Designing a nanobody against a Bastillevirinae DNA binding protein

Target, a DNA binding protein from unclassified Bastillevirinae: MKVYTVEELCGGYERHLVYAGIDEKEAYRLAAKSIVDEMSVEIKVWKNGVELFEEFIDHEYPYSYRDRHLHIC

Starting nanobody (the binder), numbered sequentially: QVQLQESGGGLVQAGGSLRLSCTASGRVSNIAIYGWFRQAPGKEREFVATVMAFFGFTDYADSVKGRFTISRDNAKNTVYLQMNSLKPEDTAVYYCAADDGYAIYDADQFDYWGQGTQVTVSS

Backbone model:
Amino acid sequence: MKVYTVEELCGGYERHLVYAGIDEKEAYRLAAKSIVDEMSVEIKVWKNGVELFEEFIDHEYPYSYRDRHLHIC
Amino acid sequence: QVQLQESGGGLVQAGGSLRLSCTASGRVSNIAIYGWFRQAPGKEREFVATVMAFFGFTDYADSVKGRFTISRDNAKNTVYLQMNSLKPEDTAVYYCAADDGYAIYDADQFDYWGQGTQVTVSS
Repeated sequence: MKVYTVEELCGGYERHLVYAGIDEKEAYRLAAKSIVDEMSVEIKVWKNGVELFEEFIDHEYPYSYRDRHLHIC
Repeated sequence: QVQLQESGGGLVQAGGSLRLSCTASGRVSNIAIYGWFRQAPGKEREFVATVMAFFGFTDYADSVKGRFTISRDNAKNTVYLQMNSLKPEDTAVYYCAADDGYAIYDADQFDYWGQGTQVTVSS
């Protein structure tokens, strides 16, 4: 079972956990809210205690790597 | 301070297709989610579809799954609703909506609205 964590960066140095759970869409909804509030986010995916994936989203360039690649063309 | 403008509505025969467009202007960086809602005469607005502004996650009402597709073009600040296999029951005014927070399915949670575009599906 995959677990998602979302941390937002406050003031450039503090990390606040805003989501930890199994609902992927809820994790990304809360990440989007942090981005609109001008905080960068780090999203991680875990399985059996092992990190499978991580993504950092800069609030000034807030599209995922997948979406950014689609818009560059 | 976000403005939404719909276009693409009209009259179509059952089984036909239409594509609606919604262009956002103003402080579009404040938008976390876009949605489409519809309202038939004498009924409340109902959820049709949503897409997250920064991510490709979508949701659909059960009544439109497999027939309607929501998408976005971030370069144009435009959200689309492709409506295929239209039924007379799809006849309604379609509204574009946007929000900067946790809005999902409840029309009352969305802060920004377009003026609506009429879709009429004849049998």

All structures here are computed, so every effect on binding is a prediction rather than a measurement.

1. Q: Binder G56 grazes target D67, and binder F57 rests against target E24, K25 and Y28. What do G56->E and F57->Y do?

A: They give a predicted loss, so the starting design remains the current lead. The variant cannot be placed reliably on the target, leaving no contacts to explain why.

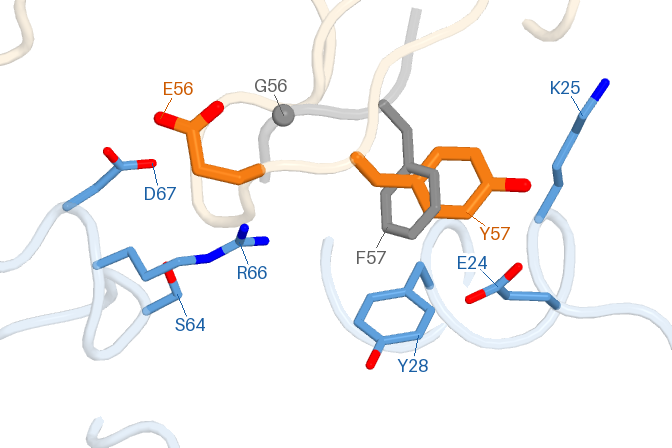
G56->E and F57->Y, with old side chains gray, new ones orange, and target residues including E24, K25, Y28 and D67 blue. Each close-up shows one of several predicted models, with close polar atoms joined by dashes; the text counts only contacts that most of the models share.

2. Q: Binder N30 brushes target V36, while binder Y102 lies against target R29, L30 and K33. How do N30->S and Y102->K fare?

A: The pair is predicted to improve binding and is carried forward. Binder S30 still brushes target V36, and binder K102 only skims target R29 and K33. Target K25 gains contact with binder I104 but loses a hydrogen bond to the backbone of binder T58. These contacts do not readily explain the gain.

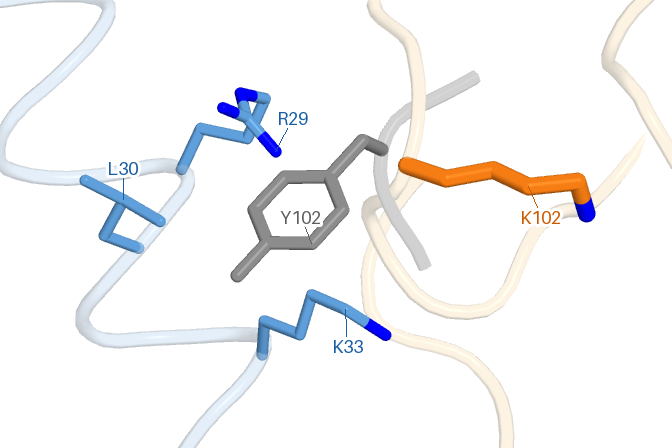
Y102->K beside target R29, L30 and K33.

3. Q: What about S29->R and T58->D? Binder S29, in CDR1, just reaches target V36, and binder T58 has no lasting contact.

A: A predicted gain makes this variant the current lead. Binder R29 hydrogen-bonds to the backbone of target I35 and H59 and lies against target I35 and P62. Binder D58 finds no stable partner, and binder D100 loses its salt bridge to target K33. Arginine's reach and hydrogen-bond donors probably help, though neither change is tested alone.

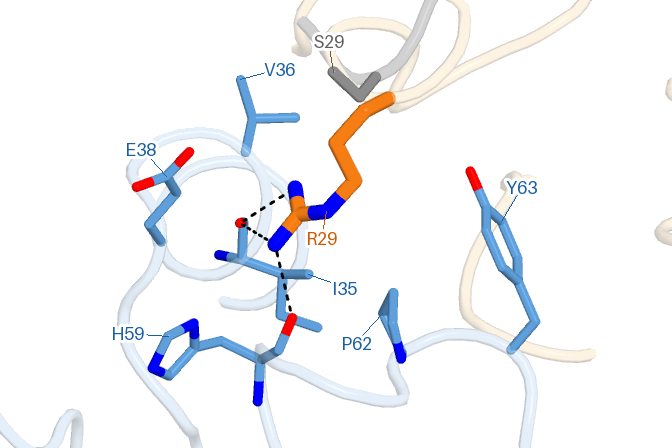
S29->R with target I35, V36, H59 and P62.

4. Q: Binder I31 grazes target V36, and binder Y105 leans on target K25 and hydrogen-bonds to it. What follows from I31->L and Y105->L?

A: The changes are predicted to impair binding and are dropped. Binder L31 still grazes target V36, but binder L105 loses touch with the target. The nanobody shifts, and its R29 loses the backbone hydrogen bonds. Leucine lacks tyrosine's length and hydroxyl, which may loosen the hold on target K25.

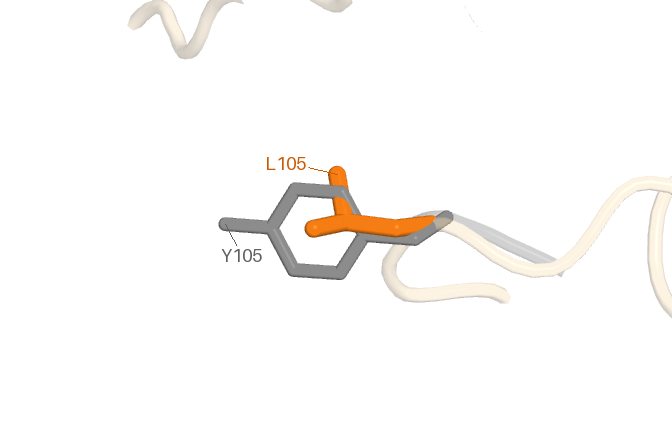
Y105->L, with the old binder superimposed on the new pose.

5. Q: Binder R29 engages target I35, H59 and P62, and binder A32 meets the target's own A32. Where do R29->E and A32->W take us?

A: To a large predicted loss. In a shifted pose, binder E29 merely brushes target V36, while binder W32 spreads over target R29, A32, K33 and V36. Glutamate cannot donate arginine's hydrogen bonds, and tryptophan may be too bulky here despite its added contacts.

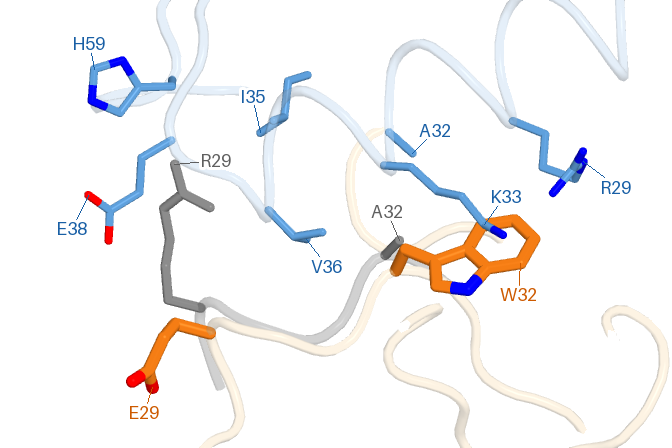
R29->E and A32->W among target R29, A32, K33, I35, V36 and H59.

6. Q: Binder F55 sits in a hydrophobic patch of target Y28, A31, A32, I35, I43 and I57, and binder Y105 hydrogen-bonds to target K25. What happens with F55->L and Y105->F?

A: A predicted loss leaves the current lead in place. Binder L55 touches the same patch, and binder F105 still meets target K25, without the hydrogen bond. Binder F54 also loses contact with target A32 and V36. The missing hydroxyl, the smaller leucine or both could be responsible.

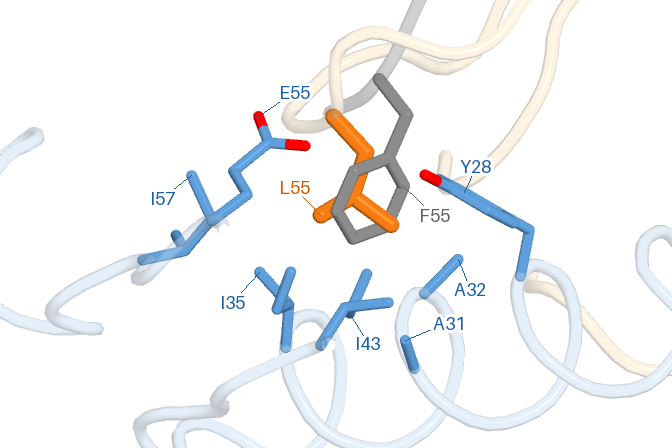
F55->L with target Y28, A31, A32, I35, I43 and I57.

7. Q: With binder F55 in that same patch and binder D58 lacking a steady partner, what do F55->R and D58->S do?

A: Predicted binding is about unchanged, and the current lead stays. Binder R55 touches target I57, forms a salt bridge with target E55 and hydrogen-bonds to the backbone of target S64. Binder R29, meanwhile, lets go of target I35. The new polar contacts may offset the lost packing.

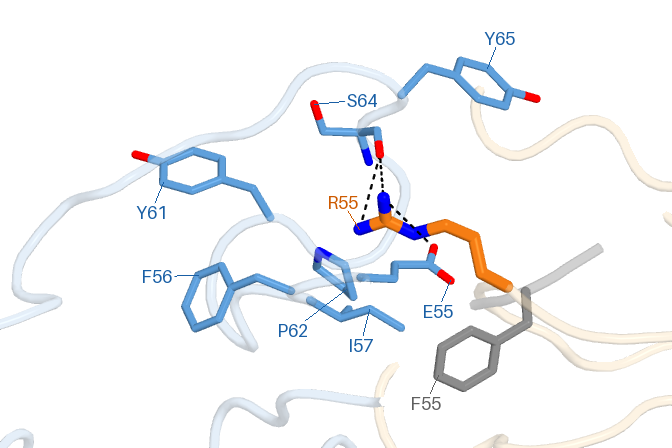
F55->R near target E55, I57 and S64.

8. Q: Binder A32 touches target A32, and binder F57 now rests on target K25. How do A32->L and F57->Q turn out?

A: They are predicted to impair binding greatly, and no dependable binding arrangement emerges. As in variant 5, a larger residue at binder position 32 may crowd the target helix, though losing the aromatic ring at 57 could also matter.

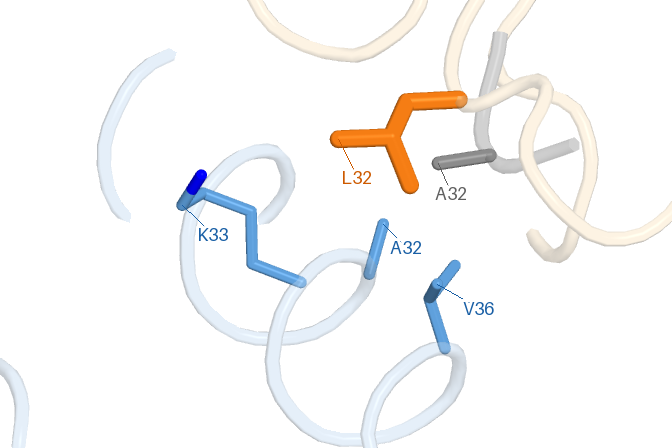
A32->L beside target A32, K33 and V36.

9. Q: Binder R29 reaches target I35, H59 and P62, while binder F54 covers target A32, I35, V36, P62 and Y63. What comes of R29->L and F54->R?

A: The predicted loss is large, and the nanobody's placement is uncertain. Plausibly, leucine forfeits the hydrogen bonds to the target backbone while arginine brings charge onto a mostly nonpolar surface.

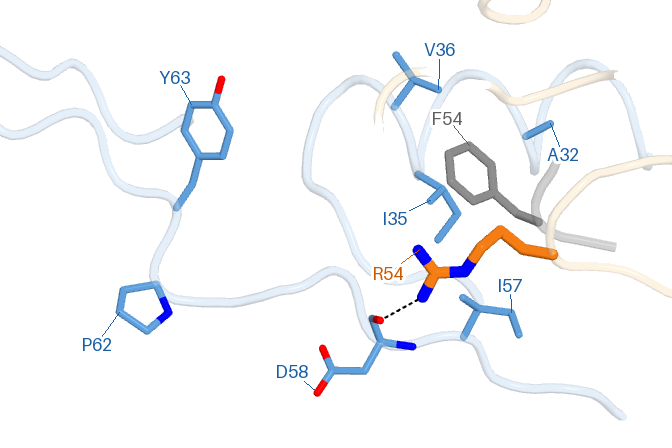
F54->R with target A32, I35, V36, P62 and Y63.

10. Q: Binder F54 and F55 occupy adjoining patches that share target A32 and I35. What is the effect of F54->G and F55->G?

A: This variant is predicted to impair binding severely, and it has no trustworthy modeled fit. Glycine removes both rings and makes the loop more flexible, which probably dismantles the hydrophobic center of the interface.

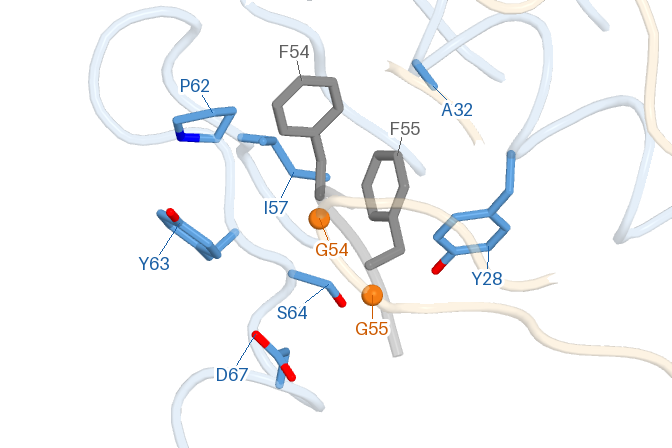
F54->G and F55->G with target Y28, A32, I57, P62 and Y63.

11. Q: Binder I33 and A103 each make glancing contact with target R29. What should we expect from I33->Y and A103->Y?

A: A large predicted loss results, with the complex too uncertain to interpret. One possibility is that these positions, though lightly engaged, lack room for two bulky rings.

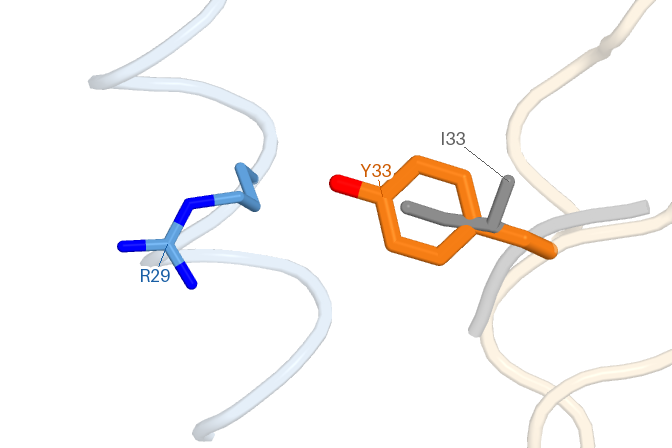
I33->Y beside target R29.

12. Q: Binder R29 bonds to the backbone of target I35 and H59, and binder I104 lies along target K25 and R29. What do R29->Y and I104->N bring?

A: They bring a large predicted loss, without a reliable placement. Tyrosine may be unable to reproduce arginine's hydrogen bonds, and asparagine may suit the hydrocarbon stems of target K25 and R29 less well than isoleucine does.

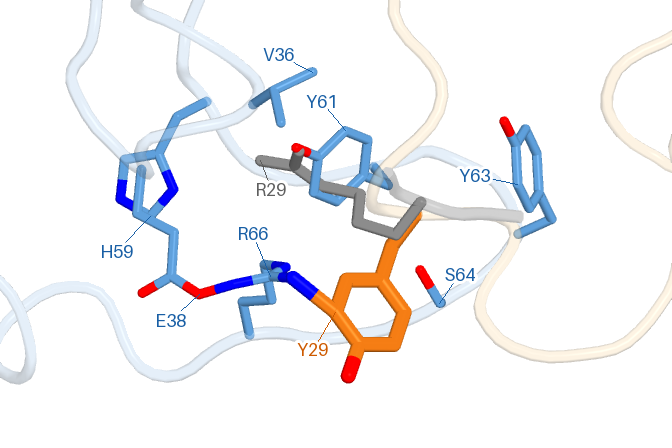
R29->Y near target V36, E38, H59 and Y63.

13. Q: Binder S30 skims target V36, and binder F54 contacts target A32, I35, V36, P62 and Y63. How does a variant with S30->I and F54->Y compare?

A: It is predicted to impair binding, so variant 3 remains the current lead. Binder I30 still skims target V36, but binder Y54 keeps only target A32 and I35. Binder R29 loses its hydrogen bond to target H59. The added hydroxyl may sit poorly on this nonpolar surface.

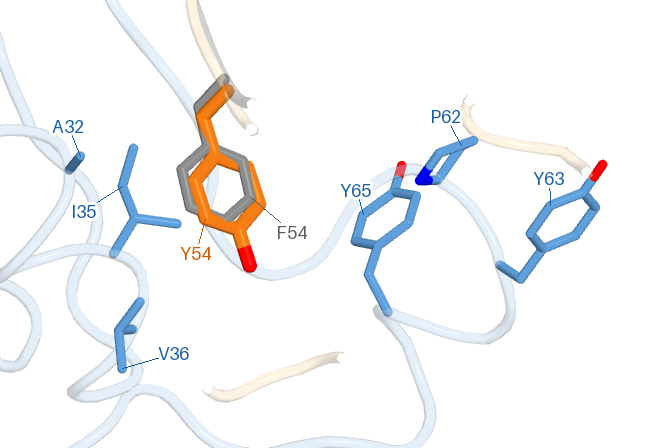
F54->Y with target A32, I35, V36, P62 and Y63.

14. Q: Binder M52 lies against target Y28 and R29, and binder D59 forms a salt bridge with target K25. What do M52->W and D59->Y do?

A: They yield a predicted gain, and both enter the current lead. Binder W52 keeps methionine's partners and adds target A32, while binder Y59 rests against target K25 in place of the salt bridge. Binder F57 moves its contact from target K25 to Y28. Broader aromatic coverage of the helix may outweigh the lost charge pair, but the credit cannot be divided between the changes.

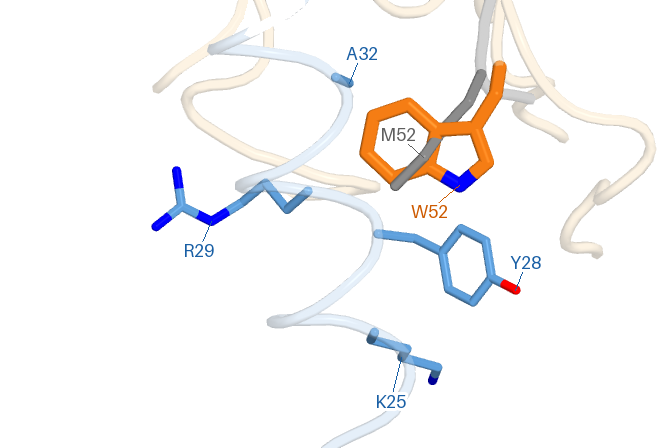
M52->W with target K25, Y28, R29 and A32.

15. Q: Binder F54 still covers the patch around target I35 and P62, and binder F57 touches target Y28. What follows from F54->R and F57->K?

A: The pair is predicted to impair binding sharply. Binder R54 hydrogen-bonds to the backbone of target D58, H59 and Y61, and binder K57 forms a salt bridge with target E24. However, the nanobody shifts, and its R29 loses its own backbone bonds. The new polar contacts apparently fail to repay what they displace.

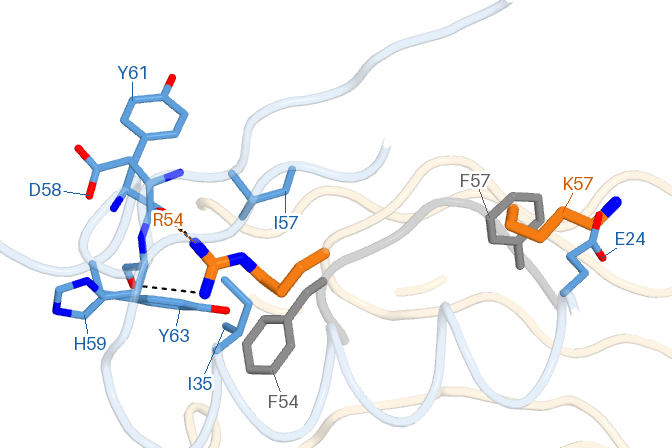
F54->R and F57->K with target E24, I35, D58, H59 and Y61.

16. Q: Binder S30 lightly touches target V36, and binder F54 meets target A32, I35, V36, P62 and Y63. What about S30->A and F54->Y?

A: The result is a predicted loss, and neither change is kept. Binder A30 retains the light contact, but binder Y54 misses target Y63, and binder R29 no longer lies against target I35. Together with variant 13, this suggests the hydroxyl is unwelcome, although both variants also replace binder S30.

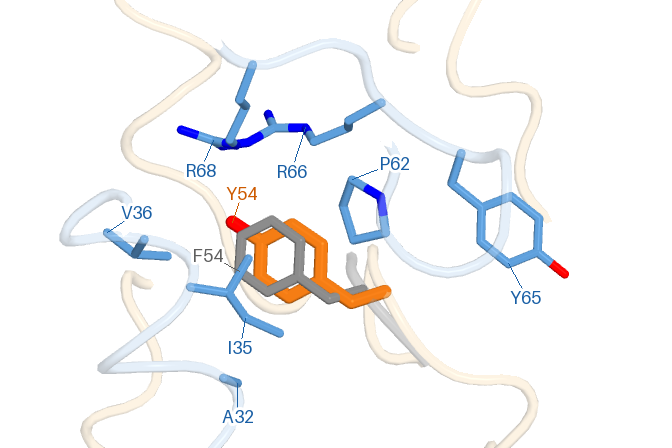
F54->Y beside target A32, I35, V36 and P62.

The best design overall is variant 14, a large predicted gain over the start, with a moderately confident modeled interface. It carries S29->R, N30->S, M52->W, T58->D, D59->Y and Y102->K.

Final nanobody: QVQLQESGGGLVQAGGSLRLSCTASGRVRSIAIYGWFRQAPGKEREFVATVWAFFGFDYYADSVKGRFTISRDNAKNTVYLQMNSLKPEDTAVYYCAADDGKAIYDADQFDYWGQGTQVTVSS

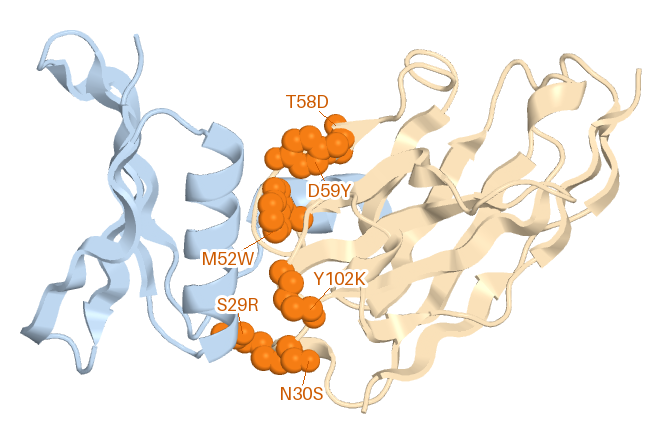
The whole final complex, with the target pale blue, the binder pale orange and side chains that differ from the start as orange spheres.

What does this target want from a binder? The predictions favor an aromatic CDR2 laid across the target's helical face from K25 to V36, with binder W52, F54 and F55 at the center and F57 and Y59 alongside. At one edge, they favor a long hydrogen-bond donor, binder R29, reaching the backbone of target I35 and H59. At the other, binder I104 offers target K25 a nonpolar surface, and binder Y105 offers it a ring and a hydroxyl. In the final model, binder D100 also pairs with target K33, and the backbone of binder G101 hydrogen-bonds to target R29.

The predictions disfavor variants that enlarge binder A32, put tyrosines at both 33 and 103, or replace binder R29, F54, F57 or Y105. Binder position 55 appears more tolerant, since arginine can find other partners there. Because the changes come in pairs, each single-position preference is an inference, and a new salt bridge or hydrogen bond does not by itself ensure a predicted gain.